# Mutating a minibinder against the archaeal toxin HicA

Target, the HicA toxin: MDTRTLIQYTLLCKREAGTSMAQKTRDGLKLKNVIKALERLNNVTIRRGANHPYVAFREAYPVPCPIAASTDARRMVVPWVKEAMGYQNSNQIYQALRNGEWN

Starting binder: DEEDEDYDEFYDRNFEDARELMMEALEMVEEYFEFAGENGRKGDEEAFEHILRWIEKLLELNGVDPKVREEFLRQFRELFERFKR

Here is the predicted structure of the unmutated complex.
């Protein structure tokens, strides 16, 4: 599958899914818990995205982190926290996102 | 949700993994464009290169074919060039 076709397909999938108040990420984490954990991080702001119910931004860090039912938190949010915050333990991050609080 | 099999940072590779990763990468880039436009940062090439590096690492870790990765990154650069005008 070429990249141009994949981009077109991605846009169709987003349109059909719509923006919803889904309760969980693609990999099964409660959106509220993911948000609660991210809100505890220094200089992280959560706001509504253009195409996602939530997007995390960290001051002075260019990569935004969309958070929605379409988001795989293990694949996308955990690495975002590692890179943006300098944490080293992926499992610790994942558990915080799942539980909505840090140890 | 963690009662099932638990995978490390690697996932089983198949054709659906590449598509899903590119969908998520496109979603992140779209939010970047919206945020950058709102904050007057449409020409920030350093930030965009950082985003591309991050996406490339994600695709590589998940075994996406190098030719597909290169073409996808080329398309993202084309989008960025149109965006910053």
């Amino acid at each position: 599958m070429d990249t141009r076709t994949l981009i077109q397909y991605t846009l169709l999938c987003k349109r059909e899914a719509g923006t919803s108040m889904a309760q969980k990420t693609r990999d099964g984490l409660k959106l509220k818990n993911v948000i609660k954990a991210l809100e505890r991080l220094n200089n992280v702001t959560i706001r509504r995205g253009a195409n996602h119910p939530y997007v995390a931004f960290r001051e002075a860090y260019p990569v935004p982190c969309p958070i929605a039912a379409s988001t795989d938190a293990r694949r996308m949010v955990v690495p975002w926290v590692k890179e943006a915050m300098g944490y080293q333990n992926s499992n610790q991050i994942y558990q915080a996102l799942r539980n909505g609080e840090w140890n | 949700d963690e009662e099932d099999e638990d995978y490390d940072e690697f996932y089983d590779r198949n054709f659906e993994d590449a598509r899903e990763l590119m969908m998520e990468a496109l979603e992140m880039v779209e939010e970047y464009f919206e945020f950058a436009g709102e904050n007057g940062r449409k020409g920030d090439e350093e930030a965009f290169e950082h985003i591309l590096r991050w996406i490339e690492k994600l695709l590589e870790l998940n075994g996406v074919d190098p030719k597909v990765r290169e073409e996808f990154l080329r398309q993202f650069r084309e989008l960025f060039e149109r965006f910053k005008r």

All structures and changes in binding described here were predicted by computation, and none was measured.

## The second helix and the His52 loop

The first step, p.Leu58Val in the binder's second helix, was predicted to be harmless. Leu58 had rested against Met76 in a target helix, whereas the shorter valine only grazed Arg75, Met76 and Pro79. Binder Asp17 also lost its salt bridge to target Arg75. With no net benefit, the starting design remained the current lead.

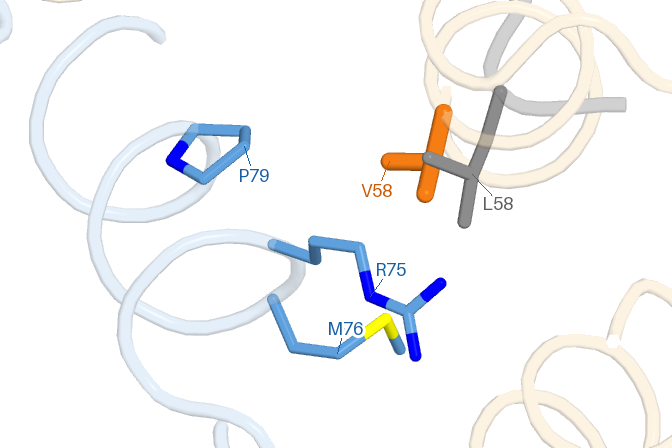
The p.Leu58Val mutation beside target Arg75, Met76 and Pro79, with the old side chain gray, the new one orange and target residues blue. Each close-up shows one of several predicted models, with close polar atoms joined by dashes; the text goes by what most predictions agree on, which may be fewer bonds.

One turn away, p.Trp54Val was predicted to weaken binding. The tryptophan had covered target Met76 and Pro79, and with valine the binder could not be placed reliably. A small branched side chain probably could not replace the ring's broad nonpolar surface.

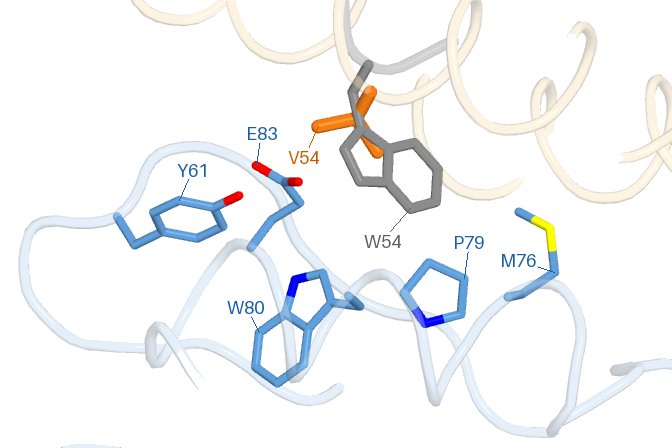
Position 54 in p.Trp54Val, with target Met76, Pro79, Trp80 and Glu83.

With p.Glu31Leu, in the first helix, predicted binding was far weaker. Glu31 had nestled against a target loop, hydrogen bonding to the backbone of Ala50, Asn51 and His52 and to the His52 side chain. Leucine cannot make such bonds, which likely explains why no dependable complex emerged.

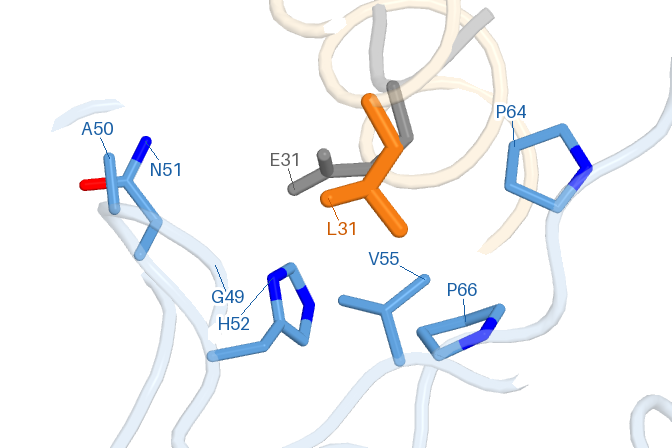
The p.Glu31Leu mutation at target Gly49, Ala50, Asn51 and His52.

Back in the second helix, p.Ala47Leu was predicted to be harmful. Alanine had sat against Pro62 in another target loop, and leucine left the binding geometry uncertain. The gap may have been too narrow for the larger side chain.

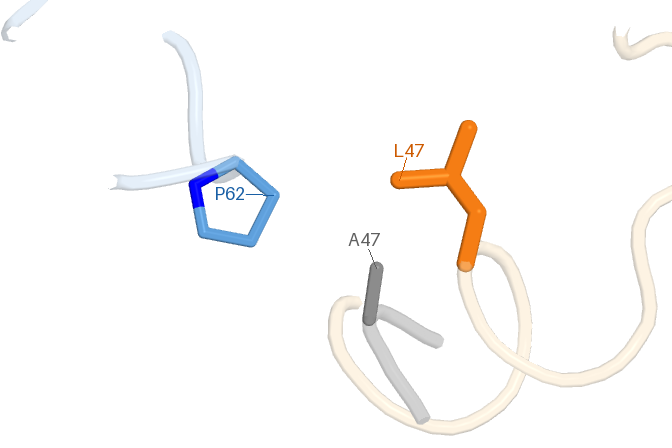
The p.Ala47Leu mutation opposite target Pro62.

## Along the first helix

The binder carrying p.Glu34Phe was predicted to bind more tightly and became the current lead. Both residues lay against target Ala50, but an aromatic ring plausibly suited that methyl group better than a carboxylate did. The neighbouring binder residue Phe35 also gained contact with target Arg47 and Gly49.

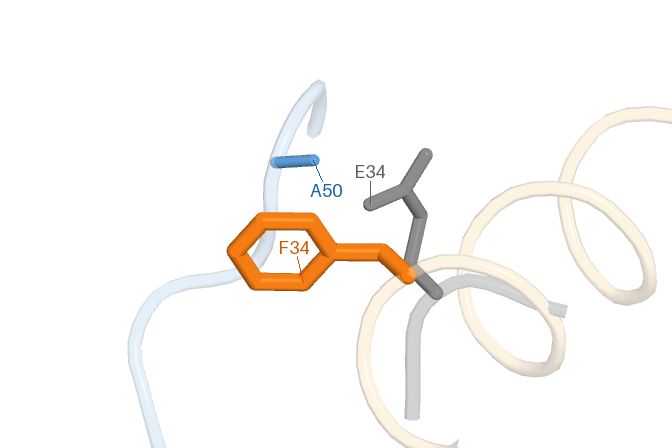
The p.Glu34Phe mutation next to target Ala50.

Predicted binding was essentially unchanged by p.Met28Ile, which was not kept. Methionine had touched target Val63, Pro64 and Pro66; isoleucine retained the prolines and exchanged Val63 for Met76. This nonpolar patch seemed to accept either greasy side chain.

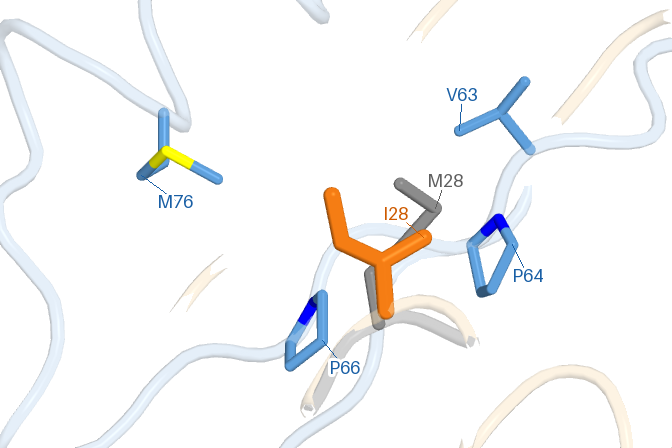
The p.Met28Ile mutation among target Val63, Pro64, Pro66 and Met76.

The next step repeated p.Glu31Leu, now alongside Phe34, and again the binder was predicted to bind far more weakly. No reliable arrangement was found, so the nearby ring apparently could not make up for the glutamate's hydrogen bonds to the target loop.

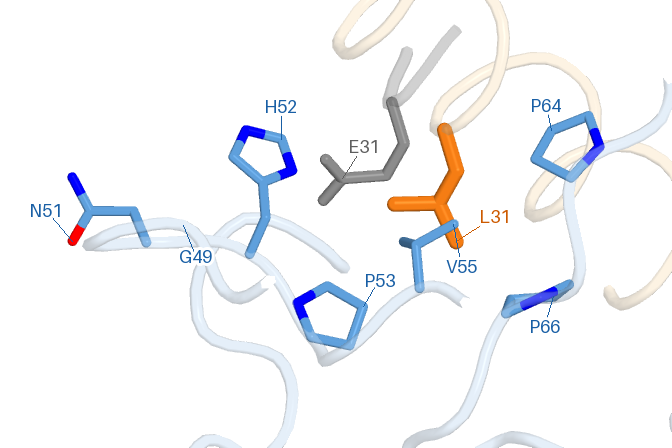
The repeated p.Glu31Leu mutation, with target Gly49, Asn51, His52 and Val55.

The pair p.Glu31Thr/p.Phe35Ser was predicted to be very harmful, and the binder's placement became uncertain. Threonine is polar, but it is uncharged and probably too short to reach Glu31's partners. Serine removed a ring that had lain across target Gly49 and the strand residues Arg47, Val55 and Phe57. Either loss could have contributed.

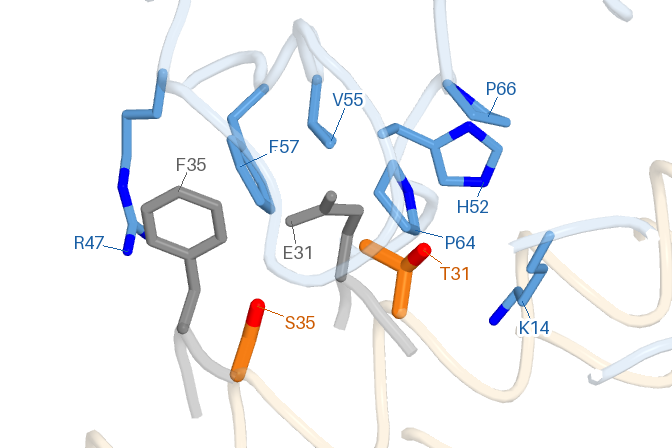
The p.Glu31Thr/p.Phe35Ser pair facing target Arg47, His52, Val55 and Phe57.

## Charges and the edges of the interface

Further along the first helix, p.Glu38Asp gave weaker predicted binding. Glu38 had formed a salt bridge with target Arg47, while aspartate found no lasting partner. The charge was the same, so the missing methylene, and the reach it provided, was the likely cause.

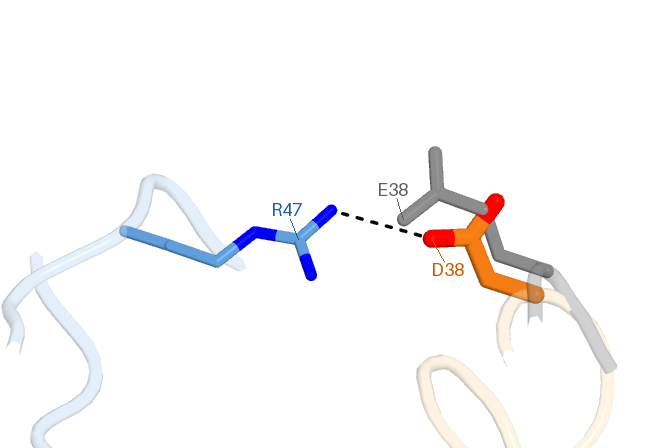
The p.Glu38Asp mutation near target Arg47.

Near the other end of that helix, p.Glu20Lys was predicted to be harmful. The glutamate had paired with Arg26 in a target loop; lysine lost that salt bridge and merely brushed target Arg75. A positive charge was presumably unwelcome near these arginines.

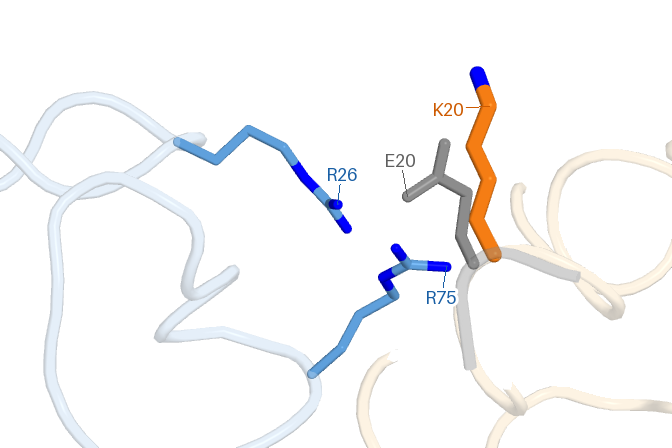
The p.Glu20Lys mutation with target Arg26 and Arg75.

With p.Phe15Tyr/p.Phe34Trp, both in the first helix, the binder was predicted to bind more weakly. Phe15 had touched target Met1, but tyrosine made no consistent contact. Trp34 still met target Ala50, so its extra bulk reached nothing new. Binder Arg19 and Leu26 also lost contacts near the target's N terminus, and the two mutations' effects could not be separated.

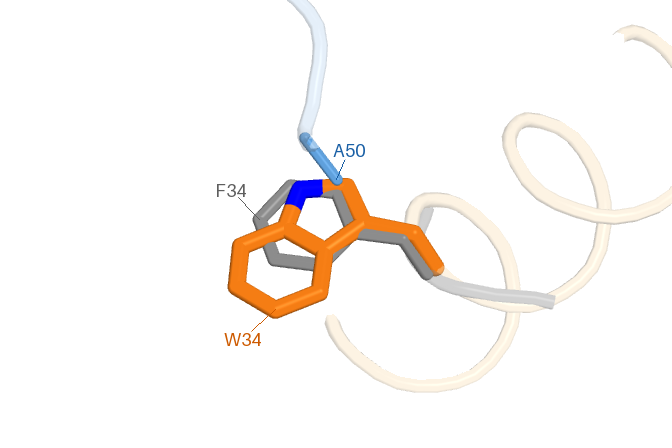
The p.Phe34Trp mutation beside target Ala50.

## Around Arg75 and Met76

Predicted binding became far weaker with p.Asn62Arg, in the second helix. Asparagine had only skimmed target Arg75, yet arginine left no trustworthy model of the complex. A long, positive side chain may have been crowded or repelled by target Arg74 and Arg75.

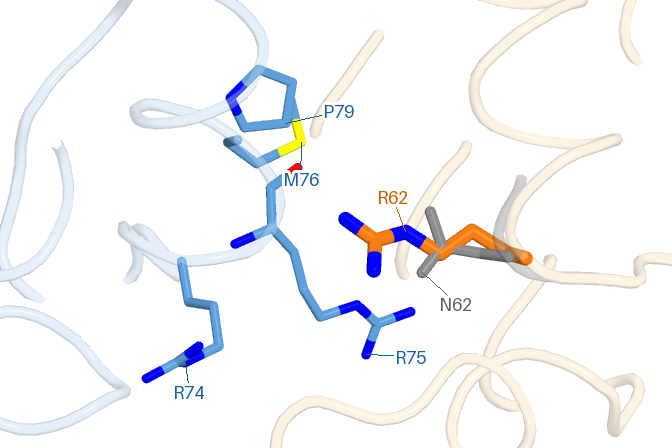
The p.Asn62Arg variant laid onto the lead's pose, with target Arg74, Arg75, Met76 and Pro79.

In the first helix, p.Ala25Leu was predicted to make the binder bind far more tightly, and it joined the current lead. Leucine, like alanine, made only glancing contact with target Met76. Elsewhere, binder Leu79 gained contact with target Ile7 while other contacts disappeared. These changes did not explain so large a gain; better packing within the binder was one possibility.

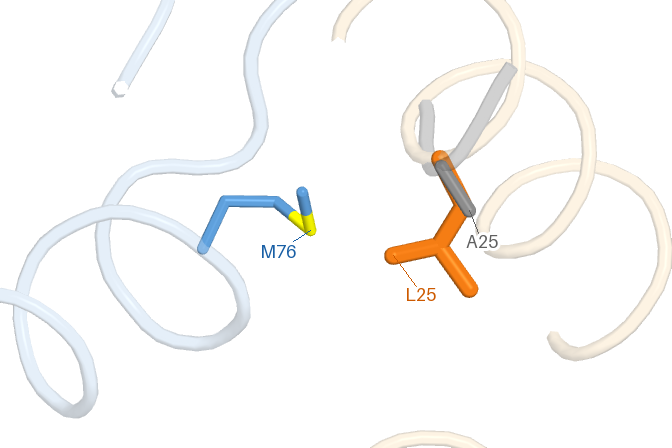
The p.Ala25Leu mutation near target Met76.

## From His52 to the arginines and Pro62

The first-helix pair p.Glu27Asp/p.Glu31His gave far weaker predicted binding, with no well-defined complex. Glu27 had touched target Lys14 and hydrogen bonded to His52, a distance aspartate might not span. Histidine at 31 probably could not reproduce the carboxylate's bonds to the loop backbone. Although not isolated here, that mutation fitted the pattern of every other Glu31 replacement.

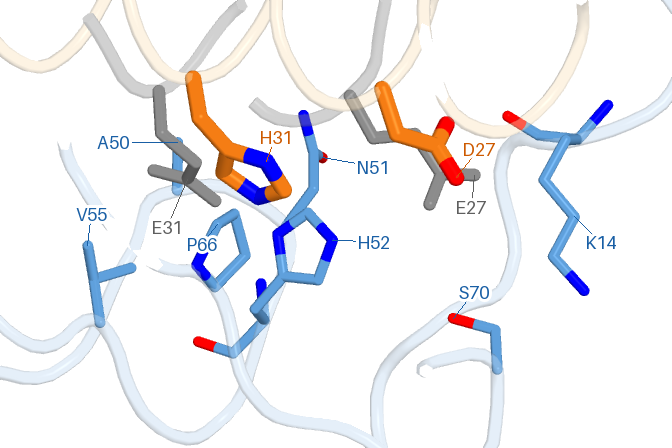
The p.Glu27Asp/p.Glu31His variant laid onto the lead's pose, with target Lys14, Ala50, Asn51 and His52.

The combination p.Leu21Asp/p.Gln75Ile, in the first and third helices, was predicted to be very harmful. Leu21 had lightly touched target Arg75 and Met76. Aspartate formed salt bridges with target Arg26 and Arg75, but also approached the like-charged Asp72. Binder Ile75 lost the glutamine's faint contact with target Leu6 and Ile7. The whole binder shifted, and its Glu20 parted from target Arg26, so the new salt bridges came with losses elsewhere.

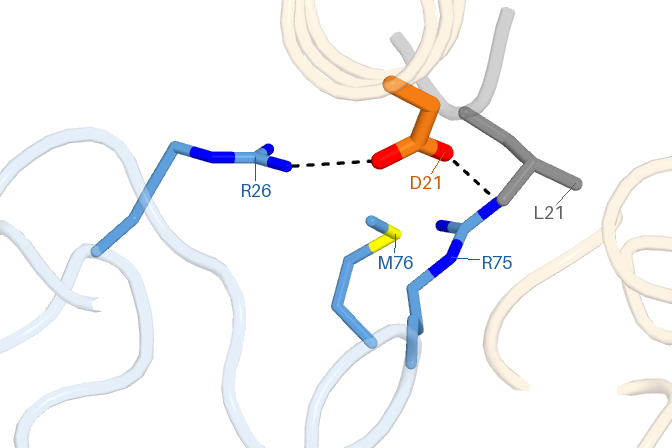
The p.Leu21Asp mutation among target Arg26, Arg75 and Met76.

Predicted binding was stronger with p.Leu21Phe/p.His50Gln, and both mutations entered the current lead. Phenylalanine settled against target Arg75 and Met76, which leucine had only skirted. In the second helix, glutamine kept the histidine's contact with target Pro62 but gave up Tyr61. An aromatic ring suits both arginine and methionine, though neither mutation was tested alone.

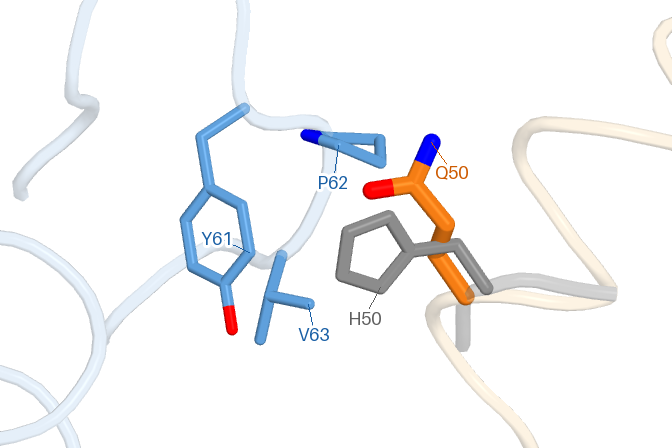
The p.His50Gln mutation beside target Tyr61, Pro62 and Val63.

## The Asp72 backbone and the binder's N-terminal loop

The first-helix mutation p.Glu24Asn was predicted to be harmless but brought no gain, and was left out. Asparagine kept the glutamate's hydrogen bond to the target's Asp72 backbone and its contact with Met76. It lost a salt bridge to target Arg75, perhaps offset by a new hydrogen bond to the Ser70 backbone and another from binder Asn62 to Arg75.

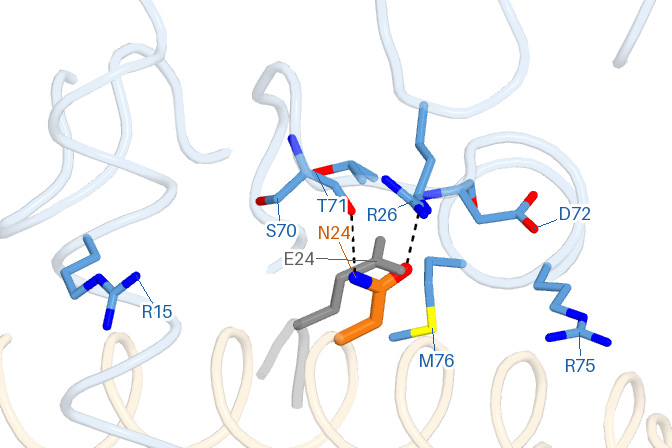
The p.Glu24Asn mutation with target Ser70, Asp72, Arg75 and Met76.

In the binder's N-terminal loop, p.Asp8Glu left predicted binding about the same and was not adopted. Neither acid held a persistent contact with the target, so the extra length apparently mattered little.

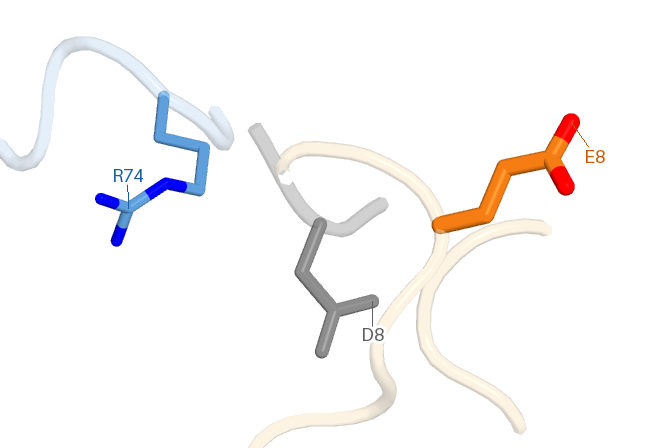
The p.Asp8Glu mutation, shown with target Arg74.

## What HicA wants from a binder

The best design carried p.Leu21Phe/p.Ala25Leu/p.Glu34Phe/p.His50Gln. It was predicted to bind far more tightly than the starting binder, with a confidently modelled interface.

Final sequence: DEEDEDYDEFYDRNFEDAREFMMELLEMVEEYFFFAGENGRKGDEEAFEQILRWIEKLLELNGVDPKVREEFLRQFRELFERFKR

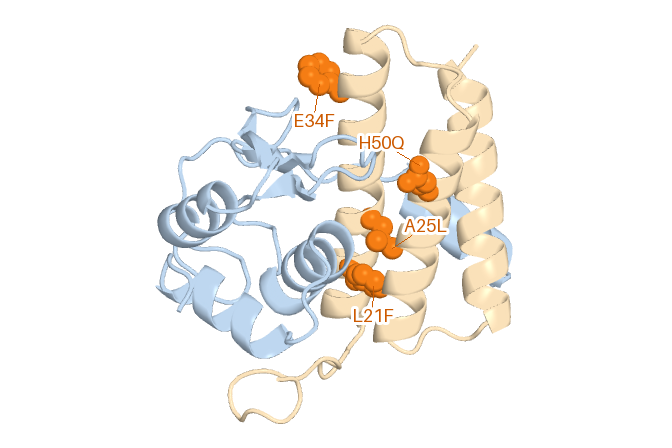
The final complex, with the target pale blue, the binder pale orange and side chains that differ from the start as orange spheres.

Above all, the predictions favored glutamate at binder position 31, hydrogen bonded to the target's Ala50–His52 loop. Around it they favored phenylalanine at 34 against target Ala50, and an acid at 38 long enough to reach target Arg47. Binder Glu27 and Phe35 flanked this site, although each was changed only together with Glu31.

Toward the target's helix, the predictions favored a large aromatic at 54, leucine at 25, for reasons that remained unclear, and phenylalanine at 21, accompanied by glutamine at 50. They preferred a small residue at 47, opposite target Pro62, and an acid at 20, near target Arg26. Positions 8, 24, 28 and 58 tolerated the conservative replacements tried.

The predictions argued against replacing Glu31, shrinking Trp54, shortening Glu38, enlarging Ala47, or putting a positive charge at 20 or 62, close to the target's arginines.